# Fitting a helical minibinder to a PaaI family thioesterase

How does a small protein grip a surface that is partly oily and partly polar? Our site, on a PaaI family thioesterase from Hymenobacteraceae, mixes hydrophobic side chains with acids, amides and exposed backbone across helices and loops. A binder must cover the oily parts without leaving polar groups buried and unpaired. The structures here are computed rather than measured, so every effect on binding is a prediction.

Target sequence: METTNLQPEYYSAFNQPISGLDYLTVIMNGNIPYPPLLQTLDFKAVNITEGEVVFSFIPQLLHNNSINTVHGGVISAILDTAMGCALHSTLPAGTSYTTIELKTNFLRAVTLKSGELRAIGKIIYLGGQTALTEAQLLDTQNRLFAHGVSTCLIFKI

Starting binder, 67 residues: SRKEKDEKDAEAIRIFRSALRRNMKAGNLAGARLAKKYLVATLRKKIARDGDPADKKLLRYVETLLQ

Predicted complex (target, then binder):
Amino acid sequence: METTNLQPEYYSAFNQPISGLDYLTVIMNGNIPYPPLLQTLDFKAVNITEGEVVFSFIPQLLHNNSINTVHGGVISAILDTAMGCALHSTLPAGTSYTTIELKTNFLRAVTLKSGELRAIGKIIYLGGQTALTEAQLLDTQNRLFAHGVSTCLIFKI
Amino acid sequence: SRKEKDEKDAEAIRIFRSALRRNMKAGNLAGARLAKKYLVATLRKKIARDGDPADKKLLRYVETLLQ
């Protein structure tokens, strides 16, 4: 691996000594680097509360597919980030999760002209071993661009 | 703002300090070293900005841990 800062701090709070809420707090505040994918895609944490989180991005050329819209995989990635972090924000230190199902509905094309988009992720159902989450992708005028649902497994590290 | 940055760093210091103590007590040395790393980095950033004497004292102490 040819990187200078992808060692333990990029392996995230899944193996970290702090709760998910505390981890997301110090990420948003800038005290811990974002995980590598979020750095690469330039996603930002905007709001963190227990069970509900908001990430945002501003469309750039690096996000585009071959037809000049934001790639559906990028849209899925920010929805997945918001949903997974919504669950993570409820988990104590030593408990982690993994996504086992992700479905995205692409409702309105995202382009370089769309401006800042916010992915709002929230928990729908939280059990002992499983969780169901949901996210919406909205612009500054609250127009709905995409919707996602996800199922996660919860496990102790 | 400068005030917001100081408040965010103070919150992070509380979080990392608590984590350091808990993980040292539990014998989780990997977690303790990671908490120390972030605590030191946050203290240095805040000290460079505001020079807080209590933070300077804390930094000197924390740097002696997990040698």
């Amino acid at each position: 691996m040819e990187t200078t800062n992808l060692q333990p701090e990029y392996y995230s709070a899944f193996n970290q000594p702090i709760s998910g809420l505390d981890y997301l707090t110090v990420i948003m505040n800038g005290n811990i680097p974002y995980p590598p994918l979020l750095q690469t895609l330039d996603f930002k944490a905007v709001n963190i509360t227990e069970g509900e989180v908001v990430f945002s991005f501003i469309p750039q050329l690096l996000h585009n597919n071959s037809i000049n819209t934001v790639h559906g995989g990028v849209i899925s990635a920010i929805l997945d980030t918001a949903m997974g972090c919504a669950l993570h924000s409820t988990l104590p230190a030593g408990t982690s999760y993994t996504t086992i199902e992700l479905k995205t509905n692409f409702l309105r094309a995202v382009t370089l002209k769309s401006g800042e988009l916010r992915a709002i992720g929230k928990i729908i159902y939280l059990g002992g071993q499983t969780a169901l989450t949901e996210a919406q992708l909205l612009d500054t005028q609250n127009r709905l661009f995409a919707h996602g649902v996800s199922t996660c497994l919860i496990f102790k590290i | 703002s400068r005030k917001e940055k100081d408040e965010k760093d103070a919150e992070a210091i509380r979080i990392f300090r608590s984590a350091l103590r808990r993980n040292m007590k539990a014998g989780n040395l990997a977690g303790a070293r990671l908490a120390k790393k972030y605590l030191v980095a946050t203290l240095r950033k805040k000290i460079a900005r505001d020079g807080d004497p209590a933070d300077k004292k804390l930094l000197r102490y924390v740097e002696t841990l997990l040698q």

The binder's first helix makes most of the initial contact. Its Ile15 lies on the target's Asp22, Thr25 and Val26, its Phe16 lies on Val26, Asn31 and Ile32, and its Asp9 hydrogen-bonds to Asn31. From the second helix, Tyr38 covers the target's Ile32 and Pro33.

Each mutant is built from, and compared with, the best design so far, which we call the working design. Substitutions always refer to the binder.

## Lys3Thr/Glu11Lys

Does the Lys3Thr/Glu11Lys mutant hold the target more tightly? The prediction says yes. Position 3 has no lasting contact either way, and Lys11 rests on the target's Thr25 as glutamate did. A positive charge may suit the neighborhood of the target's Asp22, but the contacts show no new interaction and the substitutions cannot be credited separately. Both enter the working design.

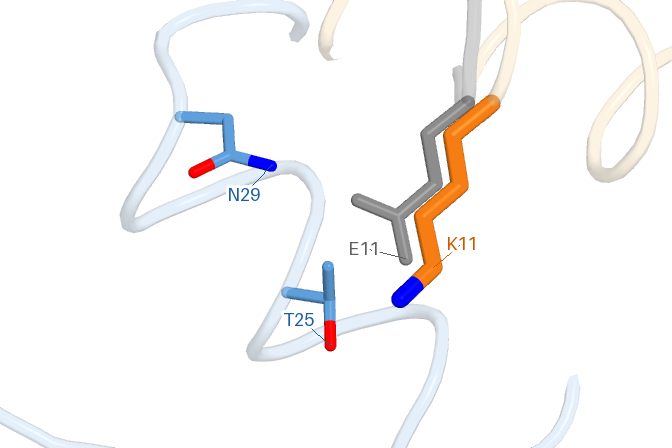
Glu11Lys beside target Thr25 and Asn29, with the old side chain gray, the new one orange and target residues blue. Only one of the repeated predictions is pictured each time, with dashes for its possible hydrogen bonds; the text counts only contacts that most of the models share.

## Ile15Pro/Lys37Ser

Is Ile15Pro/Lys37Ser neutral for binding? No, it is predicted to be severely detrimental, and the binder finds no reliable placement. Ile15 had covered the target's Asp22 and Val26, whereas Lys37, in the second helix, had no stable partner. Proline is the likelier cause, since it lacks the backbone NH that a helix needs. We keep neither.

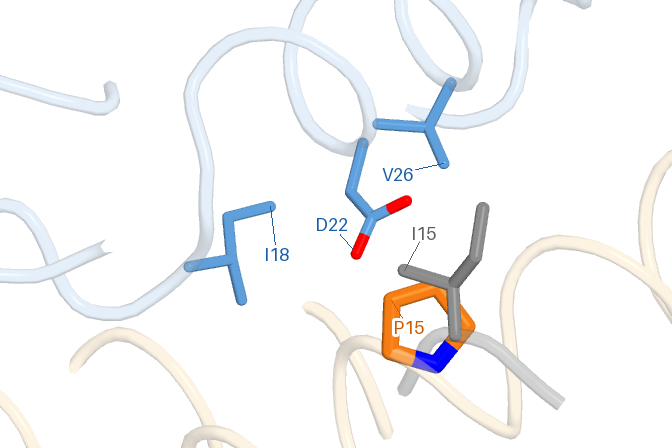
Ile15Pro with target Ile18, Asp22 and Val26.

## Ile15Leu/Asn23Ala

How would binding shift with Ile15Leu/Asn23Ala? It would likely weaken. Leu15 still meets the target's Asp22 but loses Val26, and the binder's Lys11 leaves Thr25. Ala23, on the same helix, touches the target's Pro17 but cannot make the hydrogen bond that asparagine makes to its backbone in the working design. Either loss could matter, and the pair is dropped.

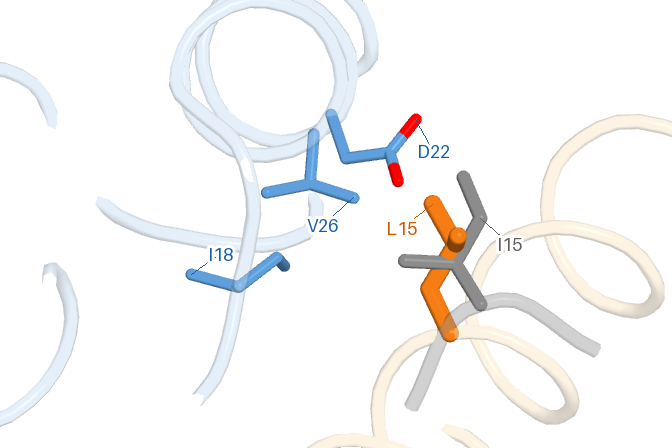
Ile15Leu with target Ile18, Asp22 and Val26.

## Ala19Phe

What does Ala19Phe do to affinity? It lowers the predicted affinity sharply. Both side chains touch the target's Pro17 from the first helix, so the contacts alone do not explain the fall. Perhaps the gap fits a methyl group and is crowded by a ring. Alanine stays.

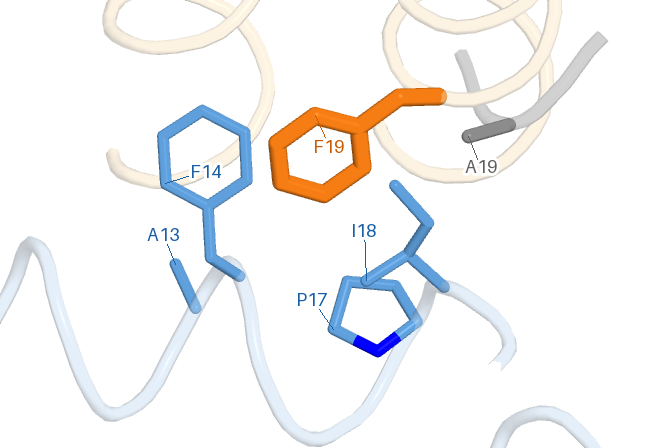
Ala19Phe with target Ala13, Phe14, Pro17 and Ile18.

## Ile15Tyr

Should we have any concern about Ile15Tyr? Yes, binding is predicted to worsen greatly. Isoleucine's contact with the target's Asp22 and Val26 gives way to a complex with no dependable arrangement. A long, rigid phenol probably cannot occupy the space of a compact branched chain, and we discard it.

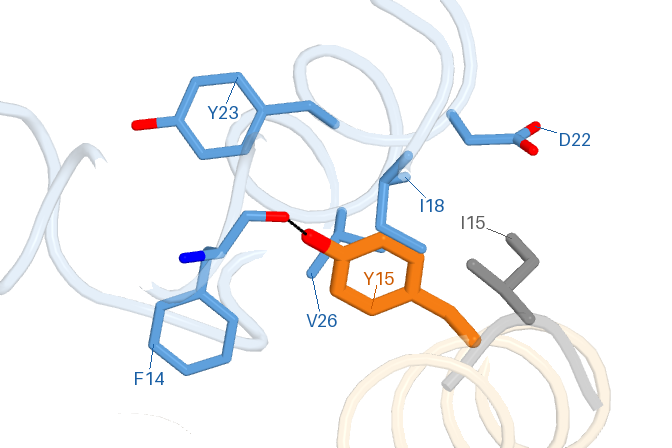
Ile15Tyr with target Phe14, Ile18, Asp22, Tyr23 and Val26.

## Leu34Met

Does Leu34Met tighten the hold? Seemingly not; the modeled grip stays similar. Leucine, in the second helix, touches the target's Ala13, while flexible methionine also reaches Glu9, Tyr10 and Phe14. Touching more of the target need not mean binding it better. The working design is unchanged.

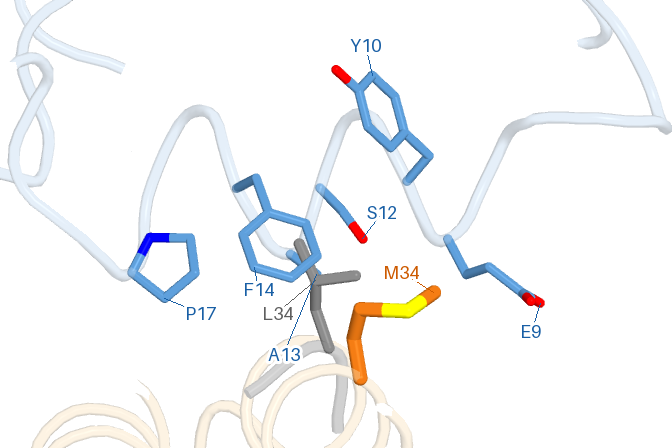
Leu34Met with target Glu9, Tyr10, Ser12, Ala13, Phe14 and Pro17.

## Asp9Tyr/Tyr38Lys

Is Asp9Tyr/Tyr38Lys a neutral change? No, it is computed to be very harmful, leaving the binder's position uncertain. It removes both Asp9's hydrogen bond to the target's Asn31 and the ring that covers Ile32 and Pro33. Each helix loses a foothold, so we cannot apportion the damage. Neither substitution is kept.

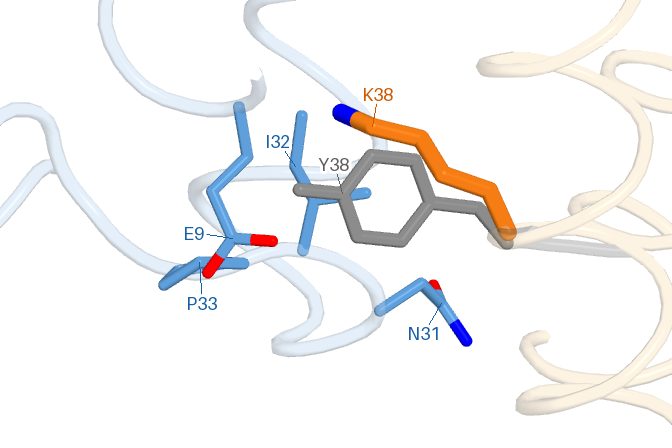
Tyr38Lys, with the mutant laid onto the earlier design's pose, near target Glu9, Asn31, Ile32 and Pro33.

## Lys37Ile/Thr42Ile

How would binding respond to Lys37Ile/Thr42Ile, both in the second helix? It would probably not shift, although the binder itself does. Ile37 now grazes the target's Leu6, and Ile42 brushes Asn31 as threonine did. The binder's Phe16 trades Asn31 for Ile18, its Tyr38 trades Pro33 for Leu6, and its Leu34 picks up the target's Asn15. Gains and losses appear to cancel, and we leave the pair behind.

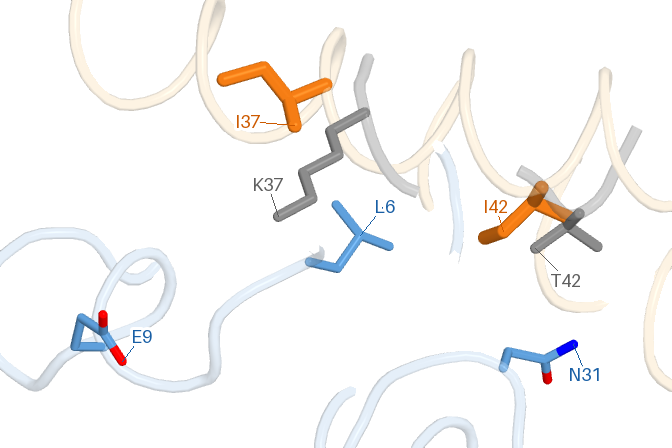
Lys37Ile/Thr42Ile with target Leu6, Glu9 and Asn31.

## Ile15Met

What does Ile15Met do to affinity? The predicted affinity drops steeply, and no convincing complex emerges. Methionine is hydrophobic, but it is unbranched and mobile. Isoleucine's fit against the target's Asp22 and Val26 therefore seems to depend on shape as well as oiliness, and we retain it.

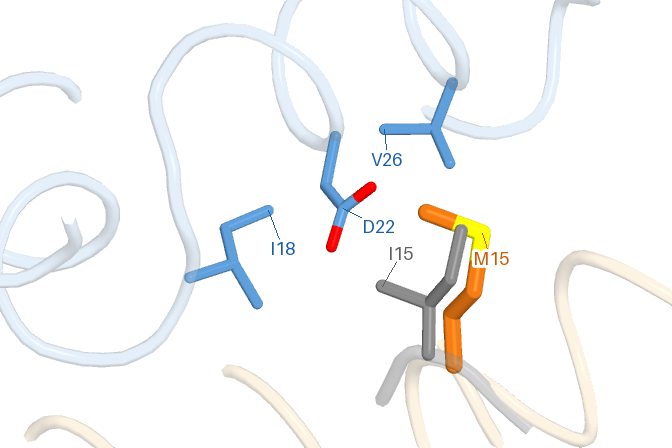
Ile15Met with target Ile18, Asp22 and Val26.

## Ile15Leu

Is there reason to worry about Ile15Leu on its own? Yes, binding is expected to be far worse. Again leucine keeps the target's Asp22 but loses Val26, and the binder's Lys11 comes off Thr25. Moving a branch one carbon outward apparently spoils the fit. Why the loss was milder alongside Asn23Ala is unclear. Ile15 remains.

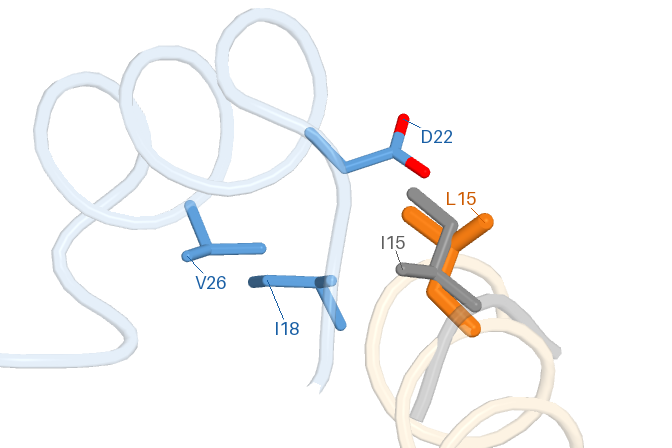
Ile15Leu as a single substitution, with target Ile18, Asp22 and Val26.

## Ile15Phe/Leu34Glu

Does the Ile15Phe/Leu34Glu mutant grip more firmly? Seemingly not; its predicted grip loosens greatly, with no trustworthy placement. A ring replaces isoleucine over the target's Asp22 and Val26, and an acid replaces leucine beside Ala13. The earlier mutants make position 15 the suspect, but this pair cannot tell us what Glu34 does alone. We set it aside.

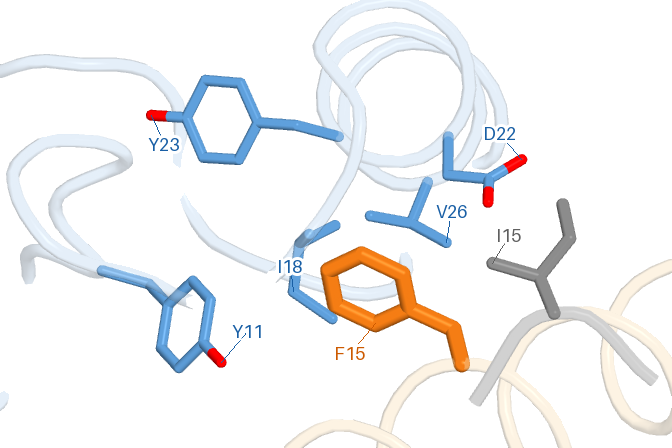
Ile15Phe with target Tyr11, Ile18, Asp22, Tyr23 and Val26.

## Lys37Asp

Is Lys37Asp neutral for binding? Yes, according to the prediction. Neither side chain settles against the target, which probably explains why even a charge reversal goes unnoticed. With nothing gained, lysine stays.

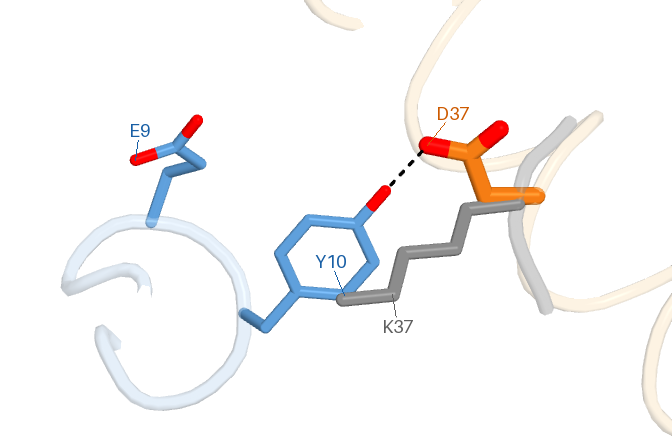
Lys37Asp with target Glu9 and Tyr10.

## Gly31Ile

Which way would Gly31Ile move binding? It would likely weaken it. Glycine, in the second helix, only skims the target's Pro17. Isoleucine presses against that proline, but the binder's Asn23 loses its own contact there. The added bulk may displace a useful neighbor, so we keep glycine.

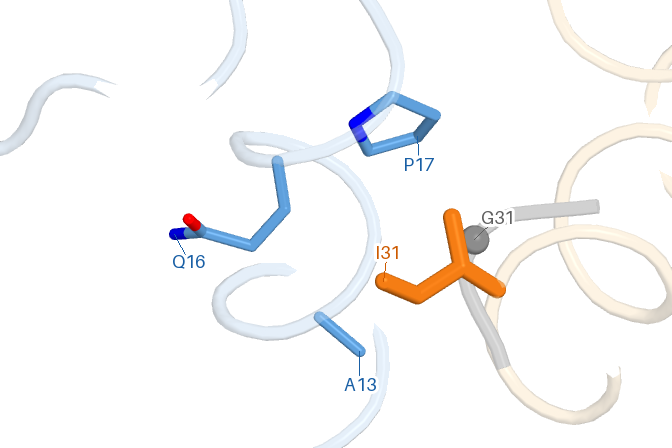
Gly31Ile with target Ala13, Gln16 and Pro17.

## Arg22Val

What does Arg22Val do to affinity? Nothing meaningful; the computed affinity holds steady. Arginine, on the first helix, hydrogen-bonds to the backbone of the target's Pro17, whereas valine makes nonpolar contact with that residue. The binder's Leu34 also reaches the target's Glu9. An exposed hydrogen bond competes with water and may be easy to replace. The mutant is not adopted.

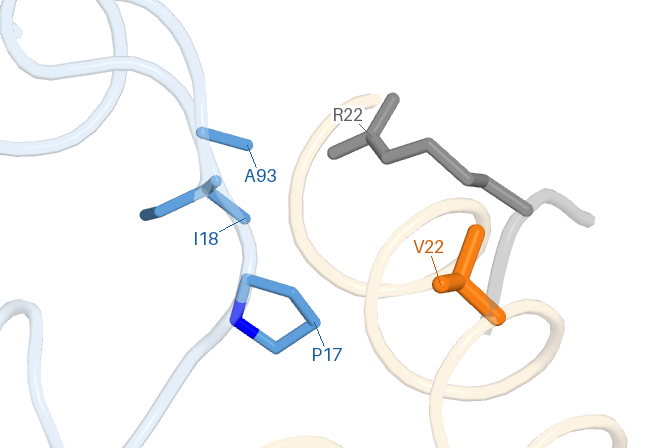
Arg22Val with target Pro17, Ile18 and Ala93.

## Ala12Arg

Need Ala12Arg concern us? Yes, predicted binding deteriorates badly, and the binder has no clear seat. Ala12, in the first helix, sits against the target's Asn31. That close approach probably leaves no room for a long, charged side chain, so alanine stays.

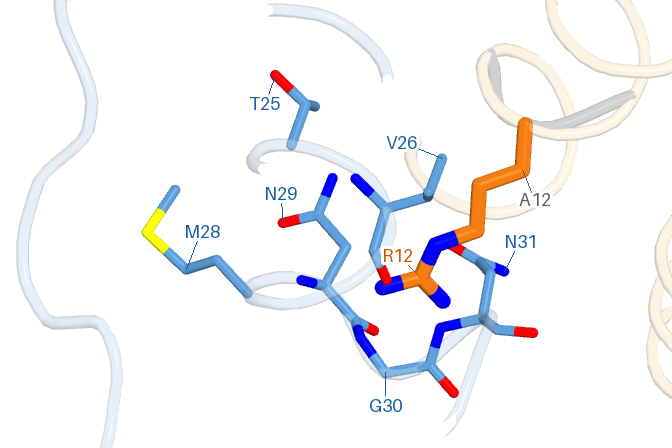
Ala12Arg, with the mutant laid onto the earlier design's pose, near target Thr25, Val26, Met28, Asn29, Gly30 and Asn31.

## Phe16Leu

Does the Phe16Leu mutant hold on more tightly? Seemingly yes, in the model. Phenylalanine lay against the target's Val26, Asn31 and Ile32, while leucine only lightly touches Phe14, Asn31 and Ile32. Elsewhere, the binder's Thr42 gains a hydrogen bond to Asn31 and its Leu34 reaches Glu9, though its Asn23 leaves Pro17. The smaller side chain may let the second helix settle more favorably. Leu16 joins the working design.

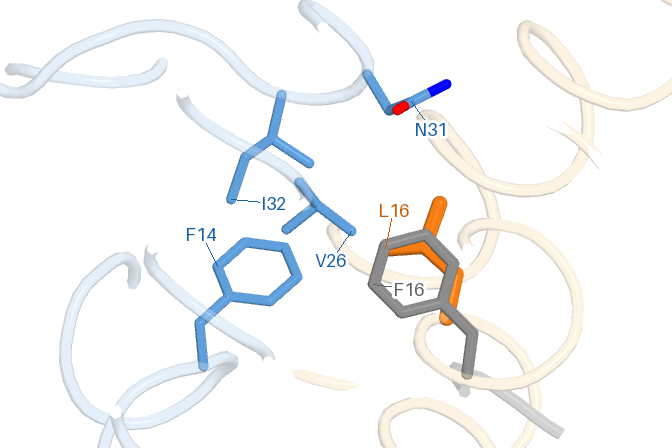
Phe16Leu with target Phe14, Val26, Asn31 and Ile32.

## Leu34Glu

Is Leu34Glu by itself a neutral change? No, it is predicted to be beneficial. Leucine now touches the target's Glu9, Tyr10 and Ala13, and glutamate keeps Glu9 and Tyr10. The contacts do not explain the gain, particularly with an acid beside an acid, although a partly exposed position could favor a polar tip. We carry Glu34 forward, and the result further implicates Phe15 in the earlier pairing.

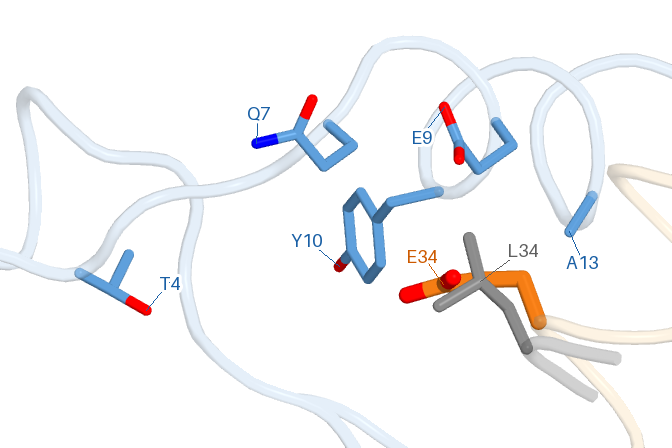
Leu34Glu with target Thr4, Gln7, Glu9, Tyr10 and Ala13.

## Tyr38Arg

How would binding shift with Tyr38Arg? It would likely weaken drastically, with no reliable complex remaining. By now Tyr38 lies against the target's Tyr10, Phe14, Ile32 and Pro33. A broad ring suits this aromatic and aliphatic patch, where arginine would presumably bury a charge without a partner. Tyrosine stays.

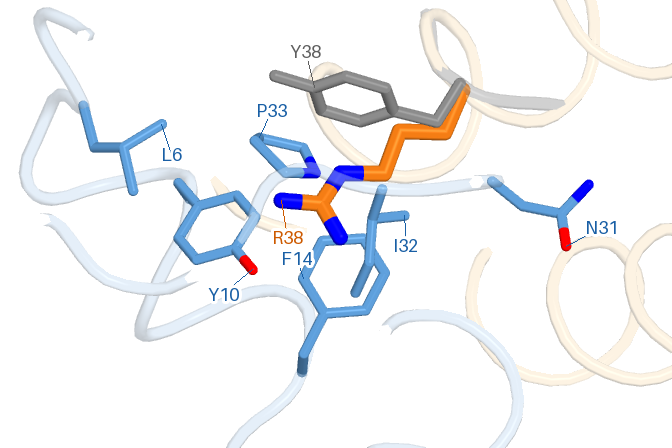
Tyr38Arg, with the mutant laid onto the earlier design's pose, near target Leu6, Tyr10, Phe14, Asn31, Ile32 and Pro33.

## Leu16Phe/Ala19Val

What does Leu16Phe/Ala19Val do to affinity? It lowers it greatly, by prediction. Phe16 keeps leucine's contact with the target's Phe14 and regains Val26, Asn31 and Ile32, while position 19 moves from Phe14 to Ile18. The binder's Arg22 no longer rests on Pro17, and its Thr42 loses the hydrogen bond to Asn31. Extra bulk at either position could be unseating the helices. Neither substitution is kept.

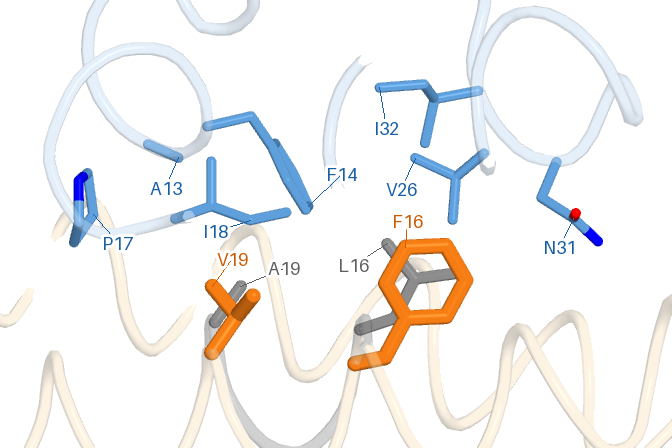
Leu16Phe/Ala19Val with target Ala13, Phe14, Pro17, Ile18, Val26, Asn31 and Ile32.

## What this target wants

The best design carries Lys3Thr/Glu11Lys/Phe16Leu/Leu34Glu. It is predicted to bind far better than the starting binder, with a confidently modeled interface.

Final sequence: SRTEKDEKDAKAIRILRSALRRNMKAGNLAGAREAKKYLVATLRKKIARDGDPADKKLLRYVETLLQ

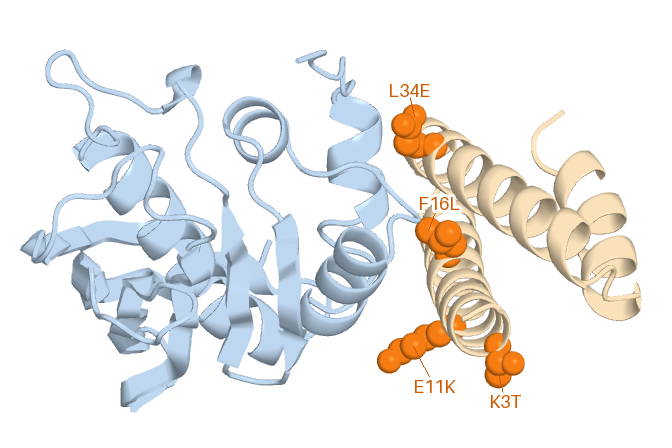
The whole final complex, with the target pale blue, the binder pale orange and side chains that differ from the start as orange spheres.

The predictions favor two hydrophobic anchors on the binder. Position 15 wants isoleucine against the target's Asp22, Thr25 and Val26, and even leucine and methionine are poor substitutes. Position 38 wants tyrosine's ring over Tyr10, Phe14, Ile32 and Pro33, where a long cationic chain is disfavored.

Around these anchors, the models prefer modest size: alanine at 12 against the target's Asn31, leucine at 16 and alanine at 19 against Phe14, and glycine at 31.

At the polar rim, the favored binder places Lys8 on the target's Asn29, Lys11 on Thr25, and Glu34 on Glu9 and Tyr10. Its Asp9 and Thr42 hydrogen-bond to Asn31, its Arg22 and Asn23 to the backbones of Pro17 and Ala13, and its loop residue Asn28 to Ser12. Most of these are not tested individually, and positions 22 and 37 appear tolerant of change.

Above all, the predictions argue against reshaping the anchors or adding bulk where the binder already approaches closely, even when a larger side chain touches more of the target.